# A minibinder for a bacterial IS200-like transposase domain

The surface covered by the binder was a patch of helices and loops on a bacterial transposase IS200-like domain-containing protein. It combined nonpolar side chains with charged and polar groups. All structures and binding outcomes described here were computed, and none came from an assay.

Target sequence: MVTAACYEHNPIIGHSAARMAEFETELVEACHEFGVHVYAWCVLLNHYHILIQTDDIQGFRIRLGKLHGSTSFRWNGEEDKRGRKVWYQSFERPMRSEAHFWASVNYIHNNPVRHGYCRKWQDWSFSSASTFIDQFGREETLKIWNEYPTLDYGKGWDD

Starting binder, 64 residues: MIKVIDLSIDGRRFRLEVFKKNDRDYAALFDLDKDGALVFIFADFPEDDEELKAYAADAYREFR

Here is the predicted structure of the unmutated complex.
Amino acid sequence: MVTAACYEHNPIIGHSAARMAEFETELVEACHEFGVHVYAWCVLLNHYHILIQTDDIQGFRIRLGKLHGSTSFRWNGEEDKRGRKVWYQSFERPMRSEAHFWASVNYIHNNPVRHGYCRKWQDWSFSSASTFIDQFGREETLKIWNEYPTLDYGKGWDD
Amino acid sequence: MIKVIDLSIDGRRFRLEVFKKNDRDYAALFDLDKDGALVFIFADFPEDDEELKAYAADAYREFR
């Protein structure tokens, strides 16, 4: 799992619904261009999470750096804030088990609810939630949700 | 974007943006007195503007 946050938790991604939608598209396209498989993603106001499979994590971090550079330039220009630091460091966490993997999927999808941005994780429009439900079906999705509860999982990861 | 609605909740300025994504309508509430920061997203909400404003105000007070 890769997590990247805005500098000092500033809600720069969340400047507008349009920016969040554009960034979600760019993030998913960057993953596809690099050739990684994306299991889950979530874009929030001041950070994002992605769960991927790759043999070349360092190359992927370089690709994300390119995305971070281009968004910094564009967003700072749009807001007339040249020289603003947009991104903090990204972090990667390897999955250590199947249970860890599925708990991370559920954590990623439920993150907007943990932050109080929507009532149900299925309501967040800037994540893989709808795609995941379409792929697995409602019954299997509910089974995964119940078997791998998010409780204290990931506490402090995005603060 | 479908529509934009300005409103006041407890003396603070807010903006609702109603938009479509993946053939579903959403309403996003932004706090204009905090640099337009996103407060909440609704996936089920009233279509009438005045009902939507009341709905958003109730959610803001509940989740703040």
């Amino acid at each position: 799992m890769v997590t990247a946050a805005c500098y000092e938790h500033n809600p720069i991604i969340g400047h507008s619904a349009a920016r969040m939608a554009e960034f979600e598209t760019e993030l998913v396209e960057a993953c596809h261009e690099f050739g990684v498989h994306v299991y889950a993603w979530c874009v929030l106001l001041n950070h994002y999470h992605i769960l991927i499979q790759t043999d070349d994590i360092q190359g992927f971090r370089i690709r994300l750096g390119k995305l971070h550079g281009s968004t910094s330039f564009r967003w700072n220009g749009e807001e007339d804030k040249r020289g603003r630091k947009v991104w903090y460091q990204s972090f990667e966490r390897p999955m250590r088990s199947e249970a860890h993997f599925w708990a991370s999927v559920n954590y990623i999808h439920n993150n907007p609810v943990r932050h109080g941005y929507c009532r149900k994780w299925q309501d967040w429009s800037f994540s893989s939630a709808s795609t995941f439900i379409d792929q697995f079906g409602r019954e299997e999705t509910l089974k995964i949700w119940n078997e791998y509860p998010t409780l204290d999982y990931g506490k402090g990861w995005d603060d | 974007m479908i529509k934009v609605i300005d409103l006041s909740i407890d003396g603070r300025r807010f903006r609702l943006e109603v938009f479509k994504k993946n053939d579903r309508d959403y309403a996003a509430l932004f706090d204009l007195d905090k640099d337009g920061a996103l407060v909440f997203i609704f996936a089920d909400f009233p279509e009438d503007d005045e009902e939507l404003k009341a709905y958003a105000a109730d959610a803001y007070r509940e989740f703040r």

Each variant was built on the best design so far, the incumbent, and compared with it. Changes always refer to binder residues. The starting design had no reliably predicted position on the target, so its residues could not be assigned contacts.

## The binder's helix and sheet

The first variant carried Glu62→Tyr, exchanging an acid in the helix for an aromatic ring. Bearing this substitution, the binder was predicted to bind less strongly. Its placement remained uncertain, leaving no contacts to explain the loss.

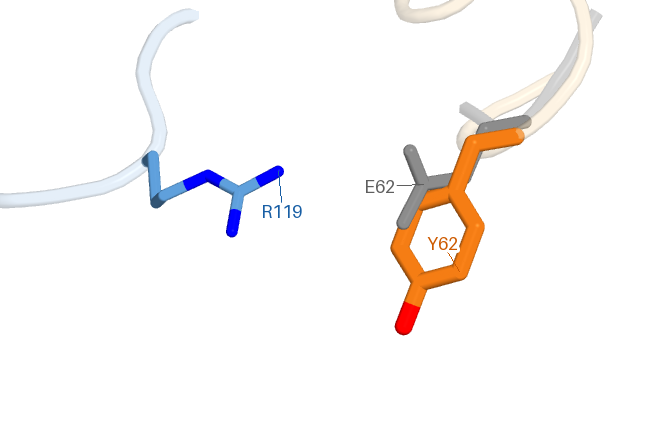
Binder change Glu62→Tyr near target Arg119, with the old side chain gray, the new one orange and target residues blue. Throughout, dashed lines are the polar contacts of just the one model drawn; the text counts only contacts that most of the models share.

The binder was next changed by Lys21→Tyr/Phe30→Tyr, in the second and third strands. What followed for predicted binding was impairment. One change removed a positive charge and the other added a hydroxyl, but their effects could not be separated.

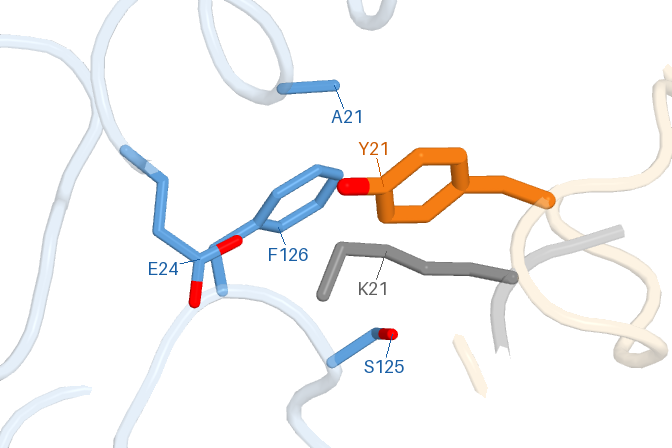
Lys21→Tyr with target Ala21, Glu24, Ser125 and Phe126.

Ala59→Asn, which put a polar amide in the helix, had no appreciable effect on computed binding. The position on the target stayed undefined, and the starting design was kept.

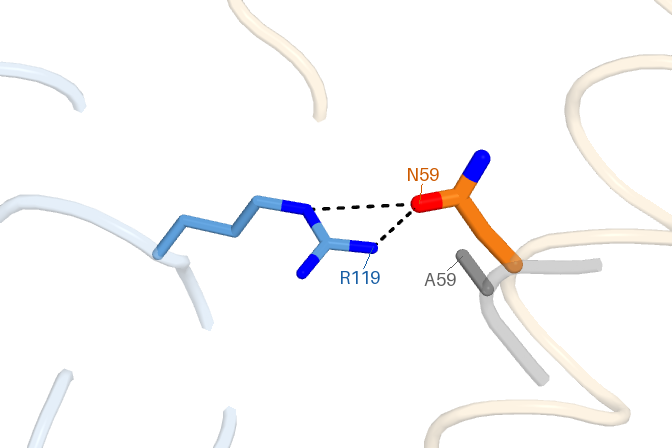
Ala59→Asn with target Arg119.

Phe40→Tyr/Phe63→His made two rings more polar, one in the fourth strand and one in the helix. With these changes, modelled engagement was roughly preserved. No dependable docking emerged, and neither was retained.

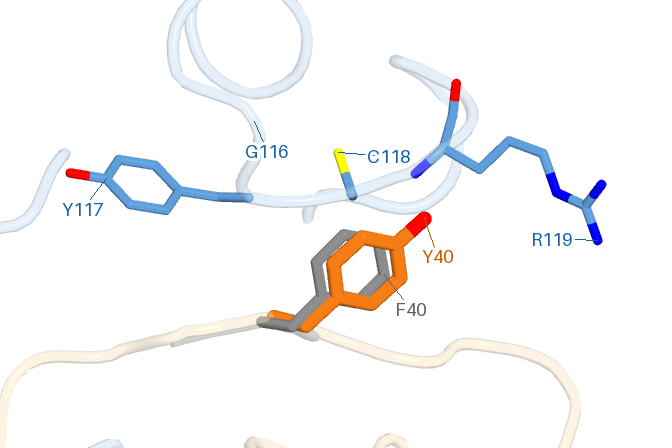
Phe40→Tyr with target Gly116, Tyr117, Cys118 and Arg119.

Within the third and fourth strands, Tyr26→Leu/Val39→Phe/Phe40→Asp decreased the predicted affinity. Aspartate generally suits strands poorly, but without a settled complex no single change could be blamed.

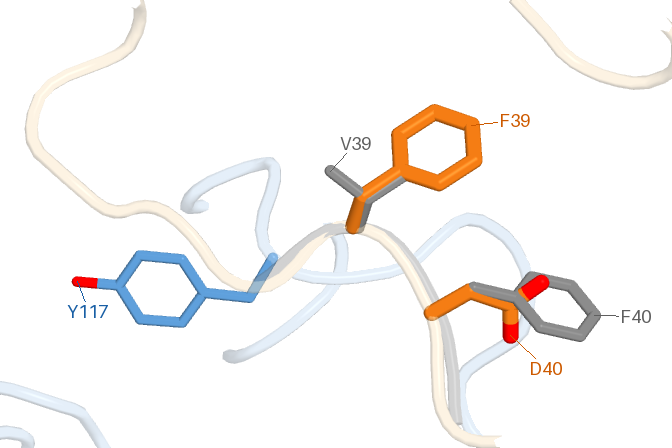
Phe40→Asp and Val39→Phe near target Tyr117, with the old binder laid onto the new pose.

Phe19→Leu/Lys21→Leu/Glu62→Val placed aliphatic side chains in the second strand and helix. Bearing them, the binder was expected to bind less strongly. Trading a ring and two charges for these groups produced no credible interface.

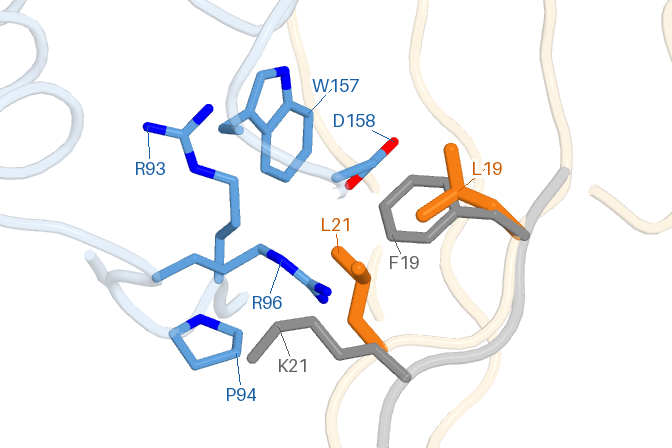
Lys21→Leu and Phe19→Leu near target Arg93, Pro94, Arg96, Trp157 and Asp158, with the old binder superimposed on the new pose.

Another variant introduced Phe30→Met/Leu38→Ala, a flexible chain in the third strand and a shorter one in the fourth. The computed result was essentially no net effect. The binder still lacked a defined site, and the pair was set aside.

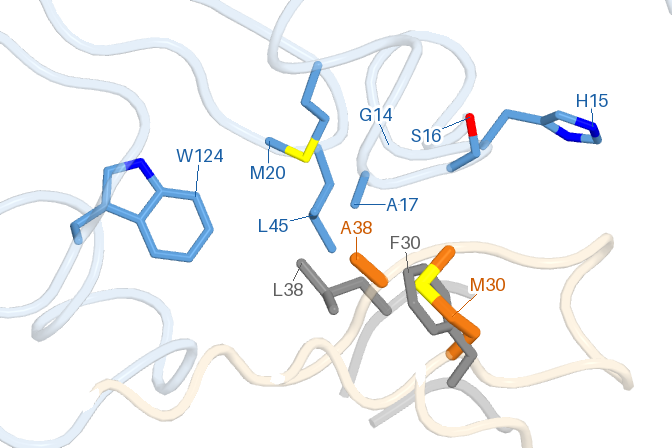
Phe30→Met and Leu38→Ala with target Gly14 to Ala17, Met20, Leu45 and Trp124.

Glu17→Gly/Tyr55→Trp removed a side chain from the second strand and enlarged a ring in the helix. It weakened predicted binding. Glycine may have loosened the strand, although no contacts were available to support this inference.

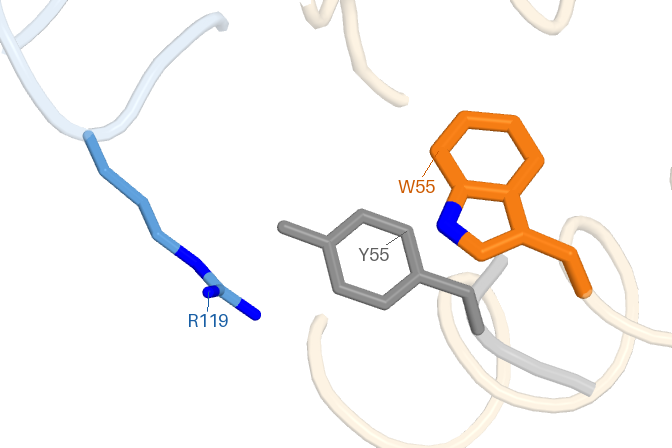
Tyr55→Trp with target Arg119.

Phe19→Arg/Val39→Lys/Phe40→Tyr added two positive charges and a hydroxyl to the sheet. When the binder took these on, its modelled engagement was impaired. The complex was again too uncertain to show why.

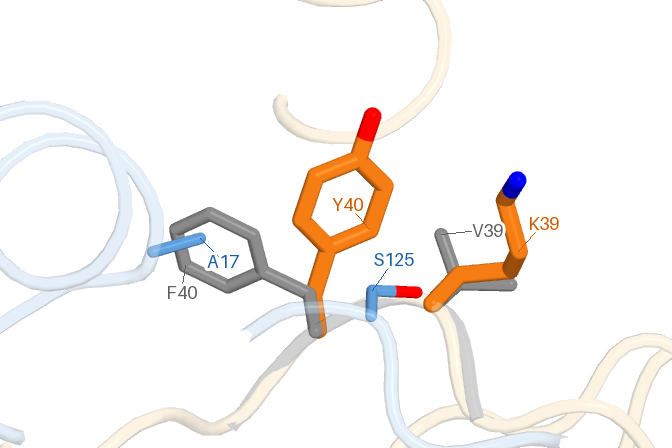
Phe40→Tyr and Val39→Lys near target Ala17 and Ser125, with the old binder overlaid on the new pose.

## The fourth strand and its neighbours

Within the loops flanking the fourth strand, Ala37→Gly/Ala43→Ser decreased the computed affinity. The added flexibility and polarity brought no identifiable contacts, and the starting design remained the incumbent.

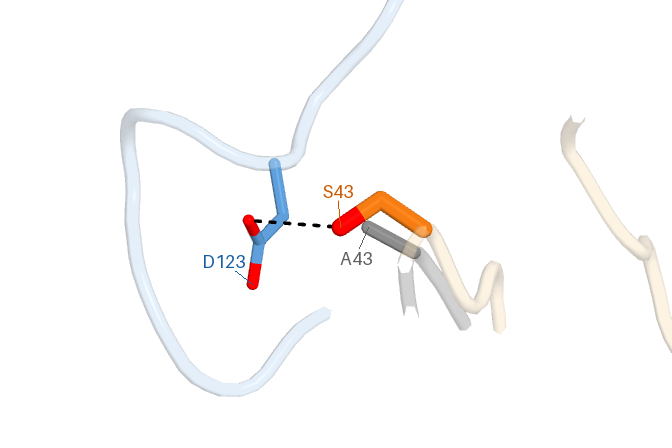
Ala43→Ser with target Asp123.

Leu38→Asn replaced a fourth-strand hydrocarbon side chain, which had no assignable contacts, with an amide of similar size. Bearing this substitution, the binder was predicted to bind more strongly, and it became the incumbent.

The model now settled on a site, with Asn38 grazing target Leu45 and Tyr117. Such light contact hardly explained the gain. Leucine may have favoured competing arrangements, and since alanine here had not helped when paired with Met30, the amide itself may have mattered.

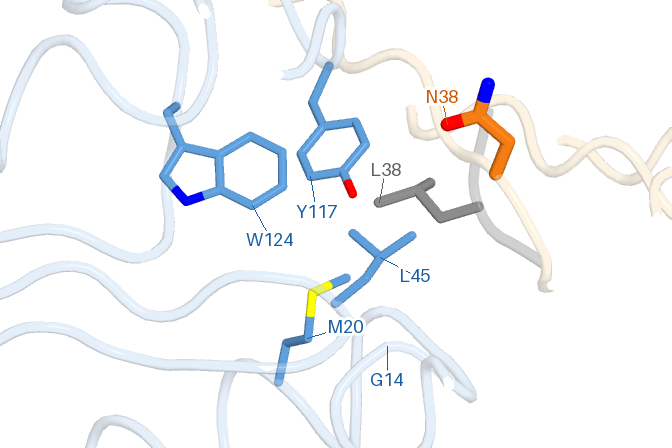
Leu38→Asn with target Gly14, Met20, Leu45, Tyr117 and Trp124.

This incumbent was changed by Ala28→Leu/Val39→Ala. Binder Ala28, in the third strand, had made no consistent contact, whereas Val39, in the fourth, had rested against target Leu45, Tyr117 and Trp124. What followed was a large enhancement of predicted binding, and both changes were carried forward.

Leu28 reached target Ala17 and Phe126, while Ala39 kept only Leu45. Elsewhere, binder Glu17, Ala37 and Ile41 gained packing against target Ser16, Leu45 and Cys118, respectively. Adding bulk at one position and removing it at the other probably let the sheet sit more closely on a nonpolar surface, though neither change was tested alone.

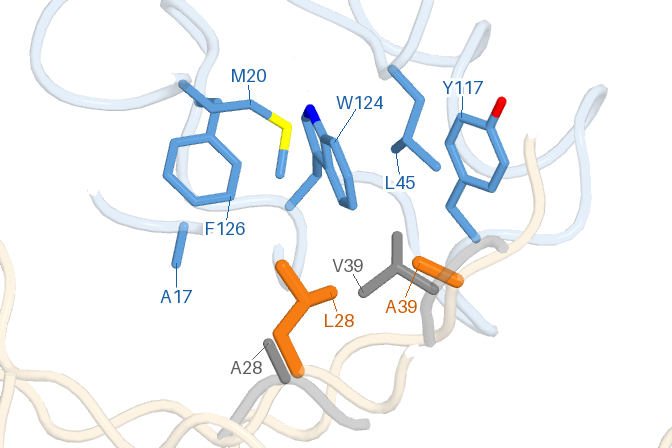
Val39→Ala and Ala28→Leu with target Ala17, Met20, Leu45, Tyr117, Trp124 and Phe126.

The next variant combined Ala37→Gly/Phe40→Tyr/Phe63→Met. In the binder's loop, Ala37 had lain against target Pro11 and Leu45. Strand residue Phe40 had covered target Tyr117, Cys118 and Arg119, and helix residue Phe63 had met Arg119. The combination improved computed binding and became the incumbent.

Gly37 only brushed its former partners, and Tyr40 made slight contact with target Gly116 and Tyr117. Met63 lay against both Cys118 and Arg119, suggesting that a flexible chain could fit this loop as the ring at position 40 withdrew. Credit could not be divided among the three. Gly37 and Tyr40 had appeared earlier without benefit, but with other partners and in binders lacking a defined site.

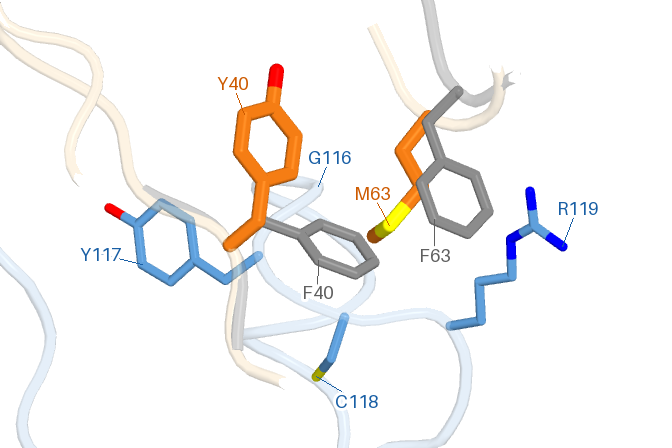
Phe40→Tyr and Phe63→Met with target Gly116, Tyr117, Cys118 and Arg119.

## The third strand and the adjoining face

Tyr26→Leu/Ala39→Ser/Ala43→Tyr altered three binder residues that had been packed against target Ser125, Leu45 and Asp123, respectively. With these changes, predicted engagement was impaired, and the incumbent stood.

Leu26 scarcely reached Ser125, while Ser39 stayed against Leu45. Tyr43 kept its contact with Asp123 and added a hydrogen bond to that residue's backbone. Binder Phe19 shifted from target Phe126 to Ala18 and Ala21, and binder Asn38 settled against Tyr117. Binder Ile41 lost target Cys118, and binder Glu62 lost its salt bridge to Arg119. The new hydrogen bond apparently did not repay these disturbances across the interface.

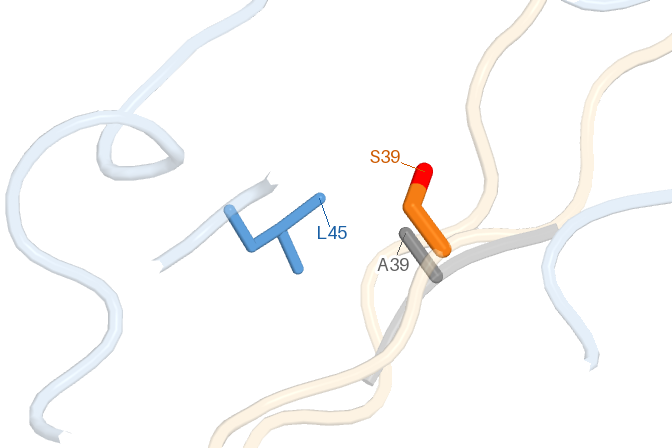
Ala39→Ser with target Leu45.

Tyr26→Phe/Ala39→Asn again altered the binder residues facing target Ser125 and Leu45. These changes sharply decreased the predicted affinity and were discarded. The binder no longer held a dependable position on the target.

A larger, polar amide may have been hard to bury against Leu45, consistent with the losses in variants carrying serine, lysine or phenylalanine at position 39. None of those changes was isolated, however, and removing the Tyr26 hydroxyl may also have contributed.

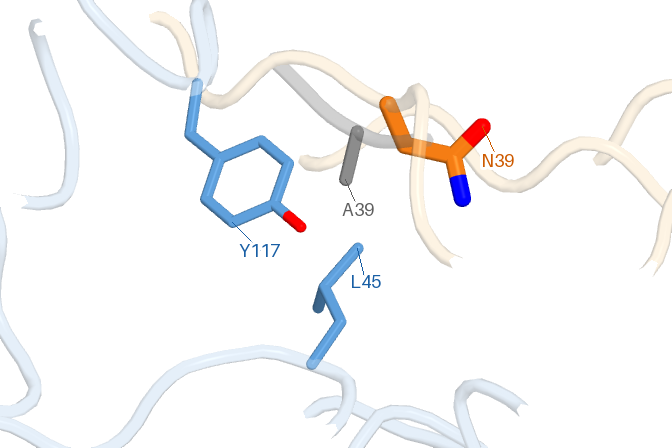
Ala39→Asn with target Leu45 and Tyr117.

Phe30→Leu removed a third-strand ring that had rested on target Ser16 and Met20. Bearing this substitution, the binder was predicted to bind less strongly, and Phe30 was kept.

Leu30 made only glancing contacts with target Gly14, His15, Ser16 and Leu45, and binder Leu28 lost target Phe126. The broad ring probably both filled its own site and helped seat the sheet. The earlier tyrosine and methionine replacements, made with other changes before any site was defined, said little about this.

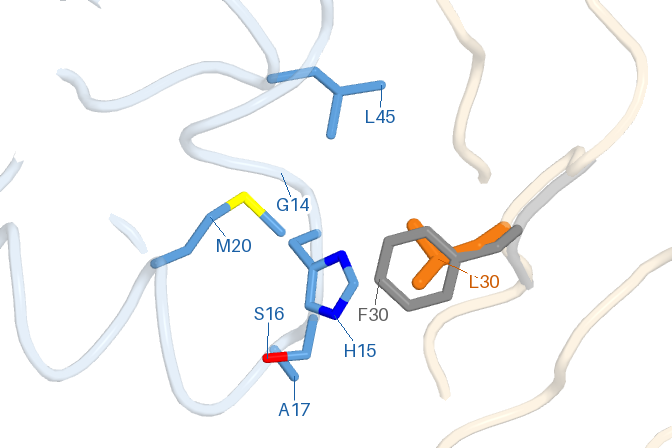
Phe30→Leu with target Gly14 to Ala17, Met20 and Leu45.

## The interface as a whole

The best design carried Ala28→Leu/Ala37→Gly/Leu38→Asn/Val39→Ala/Phe40→Tyr/Phe63→Met. Its predicted binding was far better than that of the starting design, and its interface was modelled with confidence.

Final binder: MIKVIDLSIDGRRFRLEVFKKNDRDYALLFDLDKDGGNAYIFADFPEDDEELKAYAADAYREMR

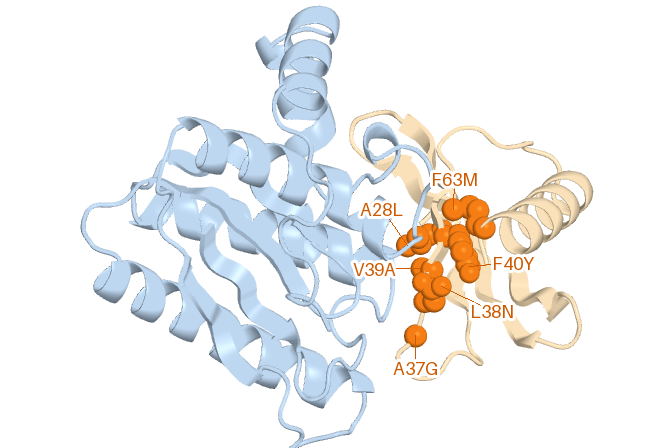
The final complex, with the target pale blue, the binder pale orange and side chains differing from the start as orange spheres.

The predictions favoured a sheet with a nonpolar centre matched to the target's contours. Binder Phe19 and Leu28 shared target Ala17 and Phe126, Phe30 covered Ser16 and Met20, and the small Ala39 met Leu45. Binder Ile41 packed against target Cys118, Asp123 and Trp124 while forming a backbone-to-backbone hydrogen bond with Tyr117. Nearby, binder Tyr26 rested on target Ser125, Ala43 on Asp123, and the flexible Met63 on Cys118 and Arg119.

Polar contacts surrounded this centre. Binder Lys21 formed a salt bridge with target Glu24 and a hydrogen bond to the Ser125 backbone, and binder Glu62 paired with target Arg119. Binder Arg15 and Glu17 hydrogen-bonded to the backbones of target His15 and Ala17, respectively.

For this surface, the models therefore favoured an aromatic ring at binder position 30, asparagine over leucine at 38, and leucine at 28 paired with alanine at 39. With less certainty, because the changes came in groups, they argued against polar or bulky residues at 39, replacing Tyr26, or removing the charges at 21 and 62.